# A nanobody against UPF0102 protein E6G48_01205

The target was UPF0102 protein E6G48_01205 from Actinomycetota, possibly a single domain of it: MSEARQRLGRAAEALVADSLERRGMRIVARNARTSAVRGEIDLIALDGRALVFVEVKALRAGSVSGPERPAIAVGHRKRQRLRLLALAWLRDHDGSLPPHGALRFDVVGLRLDPGGRAIEWEHLREAC

The starting binder was this nanobody: EVQLVESGGGLVQAGGSLRLSCVASGITFASGLLAWYRQPPGNERDWVATIWGSRTRYADSVKGRFTVSRDNAKNTLYLQMNSLEPEDTATYYCWDFLGNIWGQGTLVTVSS

Backbone model:
């Protein structure tokens, strides 16, 4: 995993977190890890009474590899793993979560220019 | 391979009761986070209740009137609905969190 790809992902996650907050959601966790399942959940946010697990996918402007739309990059295996991670995270935090009822999985895909600005943006609710 | 089948819907007068069932095949409910959702005519699907282990959660609109439970021996999720109101009219769906599997739904119509 290259440093450039890691920087791209971090930049994208920051942009998404800012966007979600401006839309009235509250960020509960970033890059959340769990005790039982390896991996990270990019963002966890509260949207009213819904606890939302967000996967962020970013591509560079001018990339010739990968899918045409960044949000499509989340395949079946990743979706299944995200659900396992989410369940493990819920177990780890059961006593400390804000009040919530519904659980939701969203994907935010974006394409970044060299300056770090999003030139494509797609938020798919309940995408996982 | 995995299927969830809801049943128990029907027409009922306001103030009445119904019990919905959701039977699973291909998975075992015992370890799952399971939920009931409903979709009123012409509206989006709304969360109703969740059961996970011994813990239950309810939407404010149904709290005190609905009870979610499960029978692990029968691999069945239940929703006991009491004091039904016309606003409870909807198609009710069961949902398995881990597998992201939905049932086909069962229609509940509450007449005034």
């Amino acid at each position: 995993m290259s440093e450039a790809r890691q920087r791209l992902g971090r930049a994208a996650e920051a942009l998404v977190a800012d966007s979600l907050e401006r839309r009235g959601m509250r960020i509960v966790a970033r890059n959340a890890r769990t005790s039982a399942v390896r991996g990270e959940i990019d963002l966890i946010a509260l949207d009213g009474r819904a606890l939302v697990f967000v996967e962020v996918k970013a591509l560079r402007a001018g990339s010739v590899s990968g899918p045409e739309r960044p949000a499509i990059a989340v395949g079946h295996r990743k979706r299944q793993r995200l659900r396992l991670l989410a369940l493990a995270w819920l177990r780890d935090h059961d006593g400390s979560l804000p009040p919530h009822g519904a659980l939701r999985f969203d994907v935010v895909g974006l394409r970044l220019d060299p300056g770090g600005r999003a030139i494509e943006w797609e938020h798919l609710r309940e995408a996982c | 391979e995995v299927q969830l089948v809801e049943s128990g819907g029907g027409l009922v007068q306001a103030g009445g009761s119904l019990r919905l069932s959701c039977v699973a095949s291909g998975i075992t409910f015992a370890s799952g986070l399971l939920a009931w959702y409903r979709q009123p005519p012409g509206n989006e699907r709304d969360w109703v209740a969740t059961i996970w282990g011994s813990r239950t959660r309810y939407a404010d609109s149904v709290k005190g009137r609905f009870t979610v439970s499960r029978d692990n021996a029968k691999n069945t999720l239940y929703l006991q609905m009491n004091s039904l109101e016309p606003e409870d009219t909807a198609t009710y769906y069961c949902w398995d969190f881990l597998g992201n599997i939905w049932g086909q739904g069962t229609l509940v119509t509450v007449s005034s």

The site combined a target helix, carrying Arg83, Leu84, Ala86, Leu87, Leu90 and Arg91, with a strand from Ala102 to Phe105 and loop residues including Arg49, Asp94, His100 and Gly101. Numbering is sequential along each chain and follows no antibody scheme. All structures and binding effects here were predicted, and none was measured. Each round began from the running best, initially the starting nanobody, and was compared with it.

## CDR3 and its neighbors along the helix

Round 1 made the CDR3 substitution Phe97→Leu. The phenyl ring had rested against target Ala86, Leu87, Leu103 and Phe105, while the residue's backbone hydrogen-bonded to target Arg83. Predicted affinity was essentially unchanged, and the running best stayed. Leu97 kept the hydrogen bond but packed only against Arg83 and Phe105. Binder Trp95 and Leu98 picked up target Leu103 and Leu87, respectively, which may have compensated for the smaller side chain.

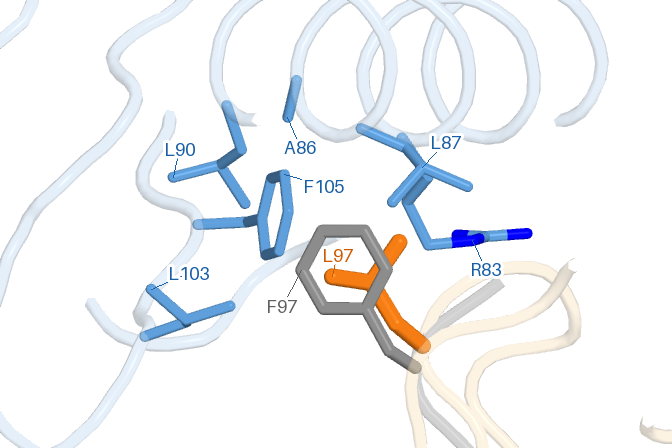
Phe97→Leu near target Arg83, Leu87, Leu103 and Phe105, with the old side chain gray, the new one orange and target residues blue. In every panel, a dashed line is a polar contact in that particular model; some don't hold up in repeat predictions, and the text doesn't count them.

Round 2 combined Arg55→Lys in CDR2 with Leu98→Val and Asn100→Leu in CDR3. Arg55 had formed a salt bridge with target Asp94, Leu98 had lain against target Arg83 and Leu84, and Asn100 had hydrogen-bonded to Arg83. The variant was a far poorer predicted binder and could not be placed reliably on the target. Leucine's side chain cannot hydrogen-bond and valine has less reach than leucine, but no single substitution could be blamed.

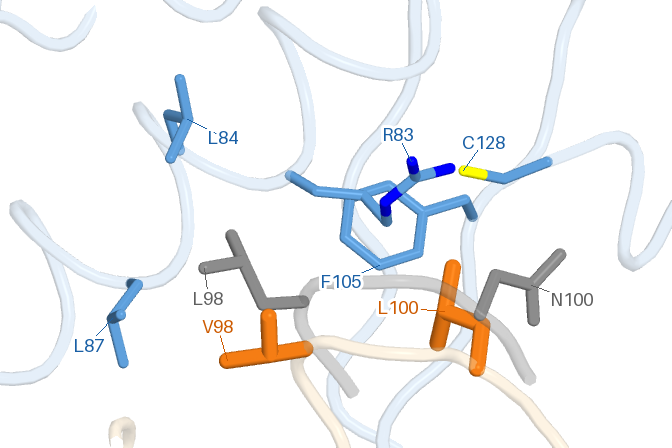
Asn100→Leu and Leu98→Val beside target Arg83, Leu84 and Leu87.

Round 3 brought together Ser31→Trp in CDR1, Trp52→Gly in CDR2 and Phe97→Met. Ser31 had only grazed target Arg91, whereas Trp52 had covered target Leu87, Leu90, Arg91 and Asp94, and Phe97 had spanned helix and strand. The modelled interface deteriorated sharply, leaving no trustworthy arrangement. Removing two aromatic rings from the hydrophobic contact surface was a plausible cause, though the added bulk at 31 could also have contributed.

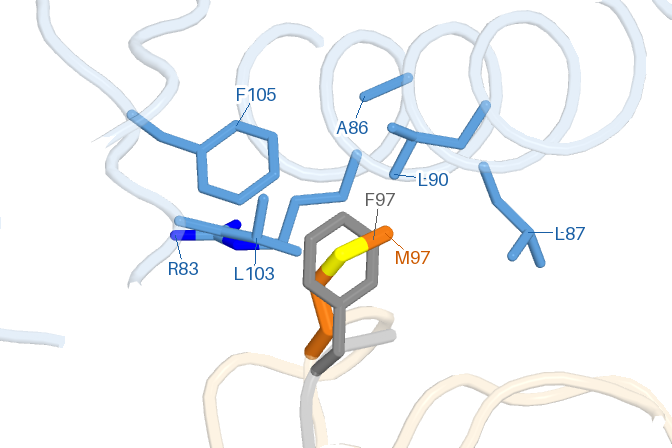
Phe97→Met among target Ala86, Leu87, Leu103 and Phe105.

In round 4, Trp95→Glu replaced a CDR3 residue that only brushed target Arg83 and Leu103. The substitution was expected to reduce affinity greatly. Glu95 made no lasting target contact, even with a positive arginine nearby. The lost contacts seemed too slight to explain this; the tryptophan may have supported the binder's own loop.

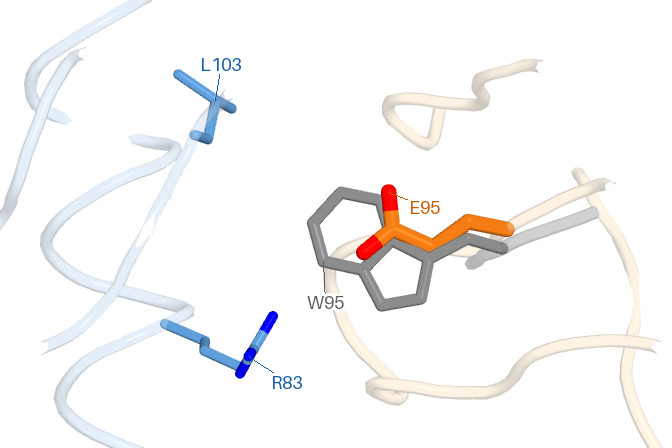
Trp95→Glu with target Arg83 and Leu103.

Round 5 tried Phe97→Pro, at the residue that both packed between helix and strand and bonded to target Arg83 through its backbone. This was computed to be highly unfavorable, and no dependable binding geometry emerged. Proline offers little reach, lacks a backbone NH and restricts loop shape, any of which could have mattered.

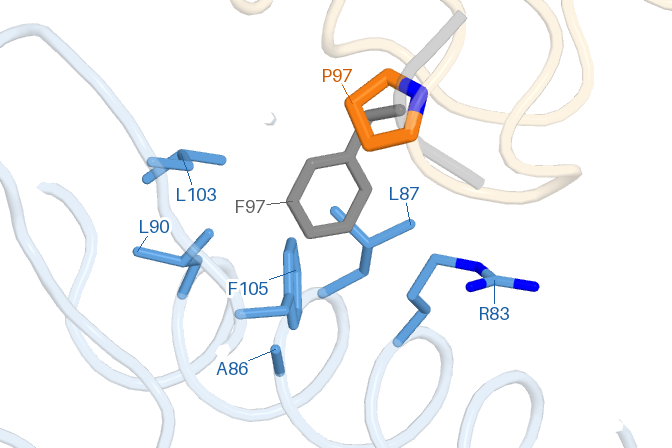
Phe97→Pro near target Arg83, Leu87, Leu103 and Phe105.

## CDR2 and the residues flanking the hydrophobic patch

Round 6 introduced Thr50→Ala in CDR2, where threonine had made only glancing contact with target Gly101. The result was far inferior by the score. Ala50 had no persistent target contact, and binder Trp52 lost its packing against target Leu87 and Leu90. Threonine may therefore have helped position the aromatic residue, a role its own contacts would not reveal.

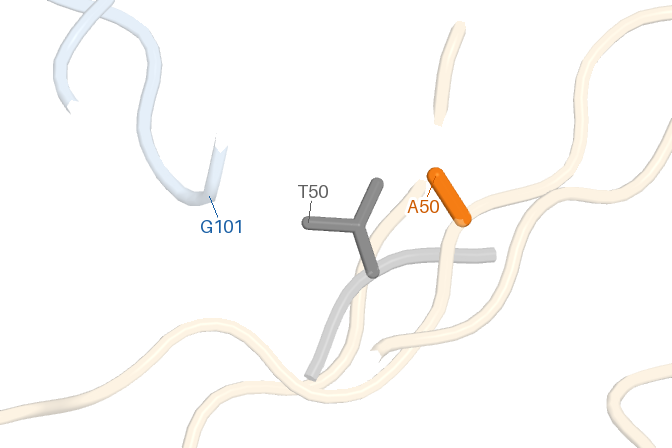
Thr50→Ala beside target Gly101.

Arg55→Ser followed in round 7, altering the side chain that lay against target Asp94 and paired with its charge. It gave a poorer predicted binder. Ser55 scarcely reached Asp94, and the salt bridge was gone. A short, neutral side chain was probably a weak substitute for a long, positive one opposite this carboxylate.

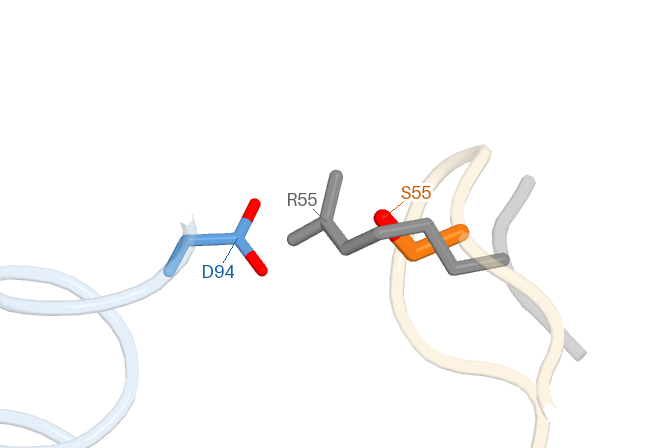
Arg55→Ser opposite target Asp94.

Round 8 tested Leu98→Gln, where leucine had leaned on target Arg83 and Leu84. Affinity was predicted to fall steeply. Gln98 still touched Leu84 and made a backbone hydrogen bond to Arg83, but no longer packed against that arginine. A polar amide is costly to strip of water, so it likely suited this greasy stretch of helix poorly.

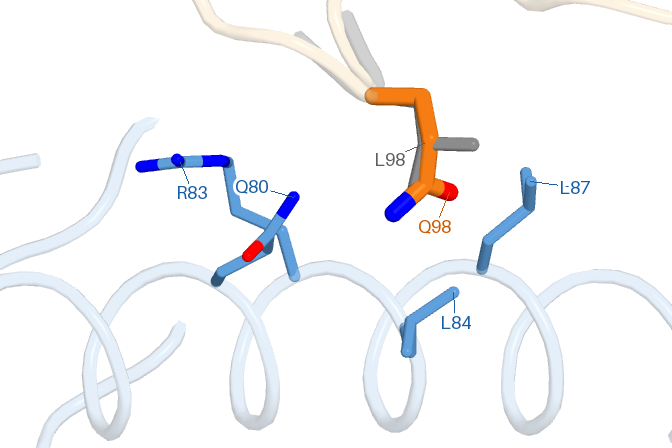
Leu98→Gln with target Gln80, Arg83, Leu84 and Leu87.

Round 9 joined Trp52→Phe, Arg55→Tyr and Leu98→Lys. Trp52 had covered the helix around target Leu87 and Leu90, Arg55 had paired with target Asp94, and Leu98 had contacted target Arg83 and Leu84. Together they were computed to be strongly unfavorable, and the binder's placement became uncertain. Tyrosine could not form the salt bridge, and lysine would bring positive charge near Arg83, but these effects were not separated.

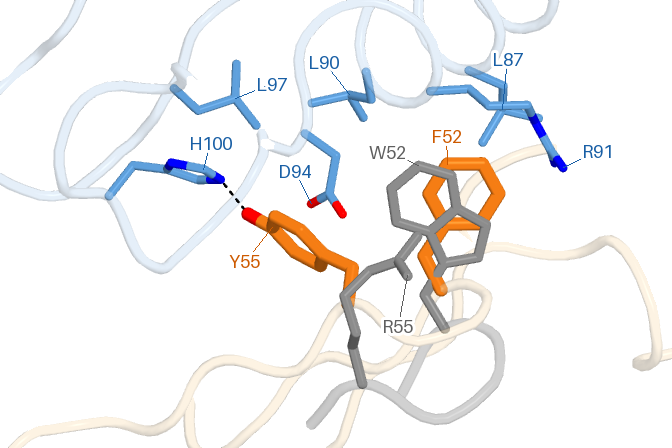
Trp52→Phe and Arg55→Tyr near target Leu87, Leu90, Arg91, Asp94 and His100.

Round 10 made Thr50→Pro, Arg55→Lys and Phe97→Leu. The original residues had, respectively, skimmed target Gly101, bridged to target Asp94 and packed between helix and strand. The variant proved a much poorer predicted binder, without a credible docked structure. Since Leu97 alone had been tolerated and lysine retains the charge, a backbone disturbance from Pro50 was the likeliest suspect, though it was not tested alone.

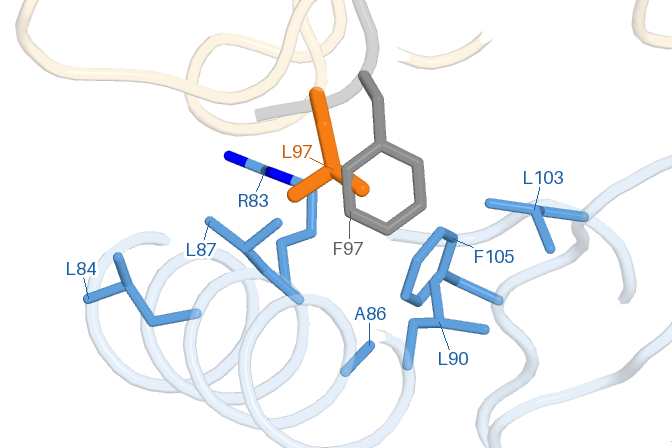
Phe97→Leu with target Arg83, Leu84, Leu87, Leu103 and Phe105.

## The patch between helix and strand

Round 11 made Phe97→Ala, exchanging the ring that contacted target Ala86, Leu87, Leu103 and Phe105 for a methyl group. The modelled interface deteriorated badly and yielded no reliable complex. Alanine can still make backbone hydrogen bonds, so the result suggested that this position needed substantial hydrophobic bulk, which leucine had supplied.

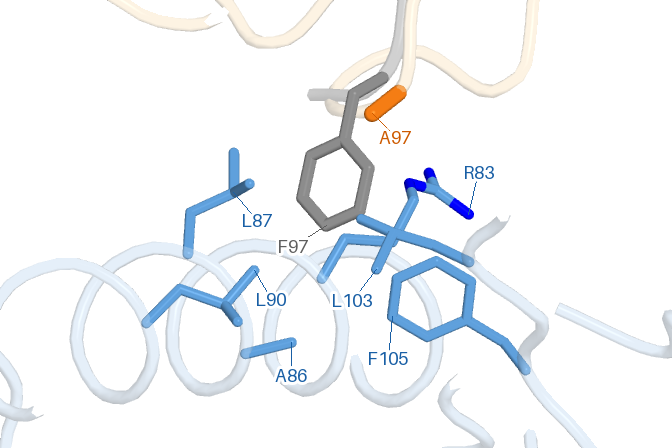
Phe97→Ala facing target Ala86, Leu87, Leu103 and Phe105.

Round 12 combined Ser31→Asp, Leu33→Lys and Leu98→Trp. Ser31 had lightly touched target Arg91, Leu33 in CDR1 had sat against target Leu87 and Leu103, and Leu98 against target Arg83 and Leu84. By the score the combination was far inferior, and its position on the target was unresolved. Burying lysine between two leucines would be costly, and tryptophan might have crowded the helix, but neither explanation was isolated.

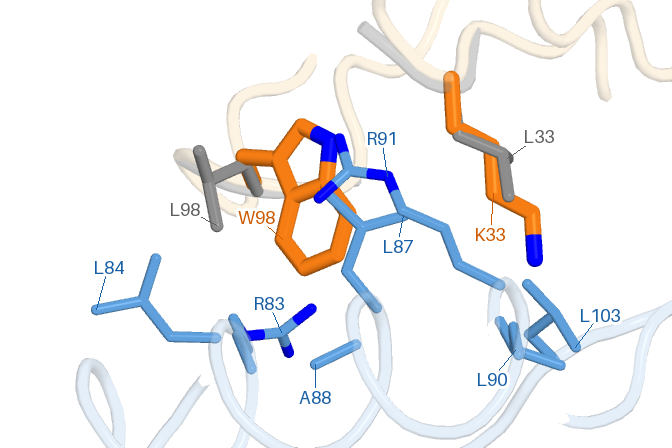
Leu98→Trp and Leu33→Lys, laid onto the earlier design's pose, near target Arg83, Leu84, Leu87 and Leu103.

Round 13 tried Phe97→Trp at the same site, where the phenyl ring met target Ala86, Leu87, Leu103 and Phe105. The substitution was expected to enhance affinity, and the variant became the running best. Trp97 packed against target Phe53, Arg83, Leu87, Leu103, Arg104 and Phe105. It kept its backbone hydrogen bond to Arg83 and added one to that residue's backbone, presumably through the indole NH. Binder Thr50 also gained a hydrogen bond to the backbone of target Gly101, and Leu98 reached target Leu87. The larger ring probably filled the space more fully while anchoring itself with a polar bond.

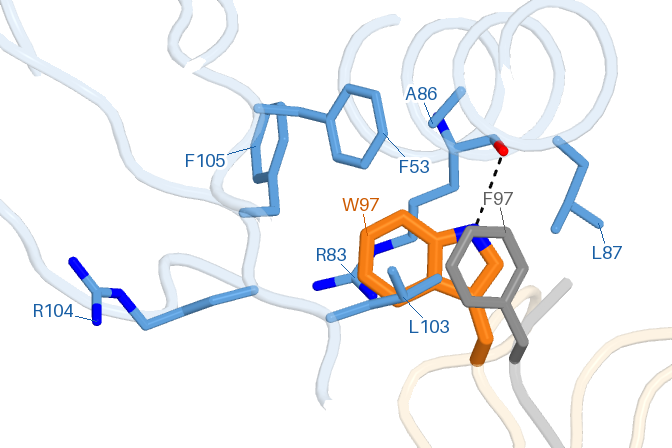
Phe97→Trp among target Phe53, Arg83, Leu87, Leu103, Arg104 and Phe105.

## The helix surface and Asp94

With Trp97 carried forward, round 14 added Ser31→Asn, Trp52→Phe and Leu98→Met. Ser31 had no stable target contact in that design, Trp52 lay on target Leu87, Leu90 and Arg91, and Leu98 on target Arg83, Leu84 and Leu87. The modelled interface improved, and all three entered the running best. Phe52 and Met98 preserved their predecessors' packing. Asn31 and Met98 made backbone hydrogen bonds to target Arg91 and Gln80, respectively, while binder Arg57 lost a bond to the backbone of target His100. New bonds at both ends of the helical patch may have helped, but credit belonged to the set.

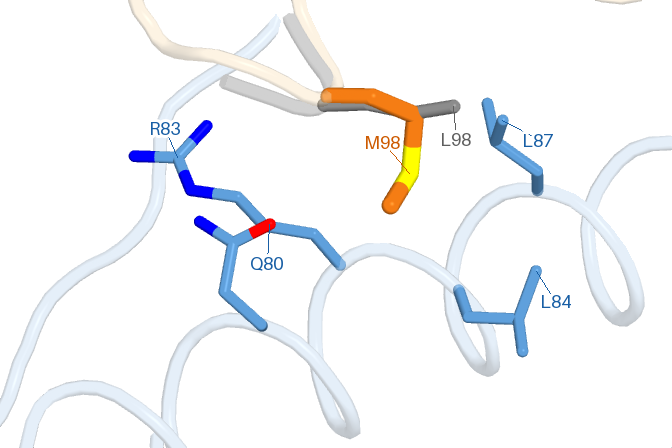
Leu98→Met along target Gln80, Arg83, Leu84 and Leu87.

Round 15 examined Arg55→Lys alone. Arginine had been salt-bridged to target Asp94 and hydrogen-bonded to target His100. The variant was about equal by the score, so arginine stayed. Lys55 retained the salt bridge and packed against Asp94, but lacked the His100 bond. Taken with the serine result, this suggested that positive charge and reach mattered more than arginine's particular shape.

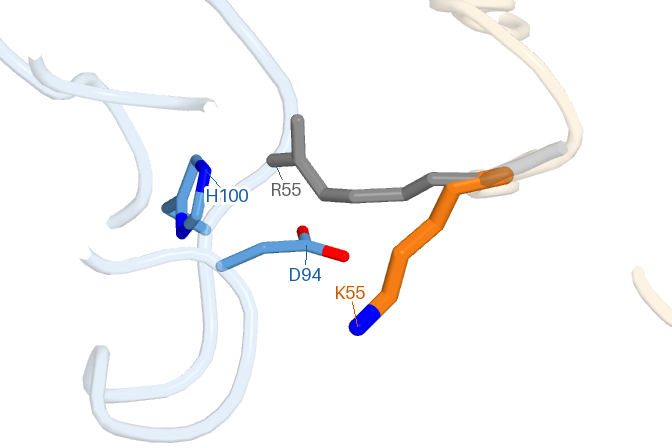
Arg55→Lys with target Asp94 and His100.

Round 16 made Leu34→Val, Gly53→Leu and Met98→Leu. Neither binder Leu34 nor Gly53 had consistently touched the target, while Met98 had bonded to target Gln80 and packed on Arg83, Leu84 and Leu87. The set was computed to be roughly neutral and was not kept. Val34 remained out of contact, Leu53 met target Arg91, and Leu98 gave up Gln80 and Leu87. Gains and losses may have cancelled, or each may have mattered little.

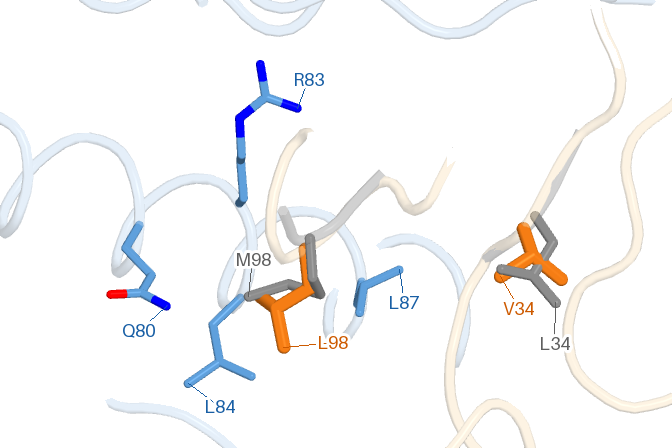
Met98→Leu and Leu34→Val, with target Gln80, Arg83, Leu84 and Leu87.

## The whole interface

The best design overall came from round 14 and carried Ser31→Asn, Trp52→Phe, Phe97→Trp and Leu98→Met. It was a far better predicted binder than the starting nanobody, with a confidently modelled interface.

Its sequence was: EVQLVESGGGLVQAGGSLRLSCVASGITFANGLLAWYRQPPGNERDWVATIFGSRTRYADSVKGRFTVSRDNAKNTLYLQMNSLEPEDTATYYCWDWMGNIWGQGTLVTVSS

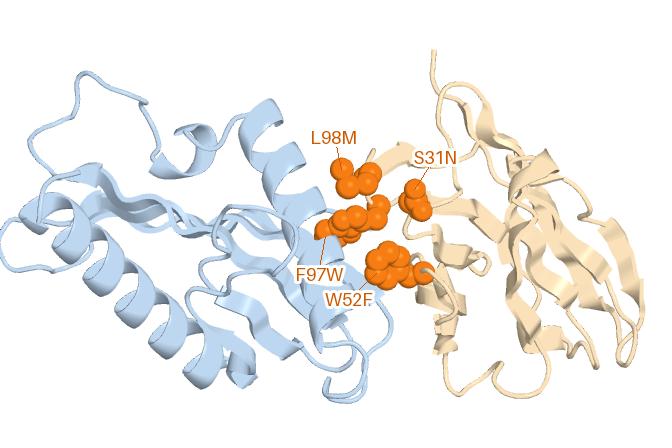
The whole final complex, with the target pale blue, the binder pale orange and side chains that differ from the start as orange spheres.

The predictions favored a hydrophobic center with polar contacts around it. Binder position 97 was best served by tryptophan, reaching between the target's helix and strand; phenylalanine and leucine were workable. Around it, the favored design used Leu33 against target Leu87 and Leu103, an aromatic ring at 52 over Leu87 and Leu90, and methionine at 98 along Leu84, where leucine also served. At the rim, position 55 needed a long, positive side chain for target Asp94. Binder Asp60 paired with target Arg49 and Trp47 covered target Gly101 and Ala102, though neither was varied.

The predictions argued against alanine or proline at 97, glutamine at 98 and serine at 55, and, less directly, against charge at 33. They also favored keeping Thr50 and Trp95, whose replacement was costly despite their slight initial contact with the target.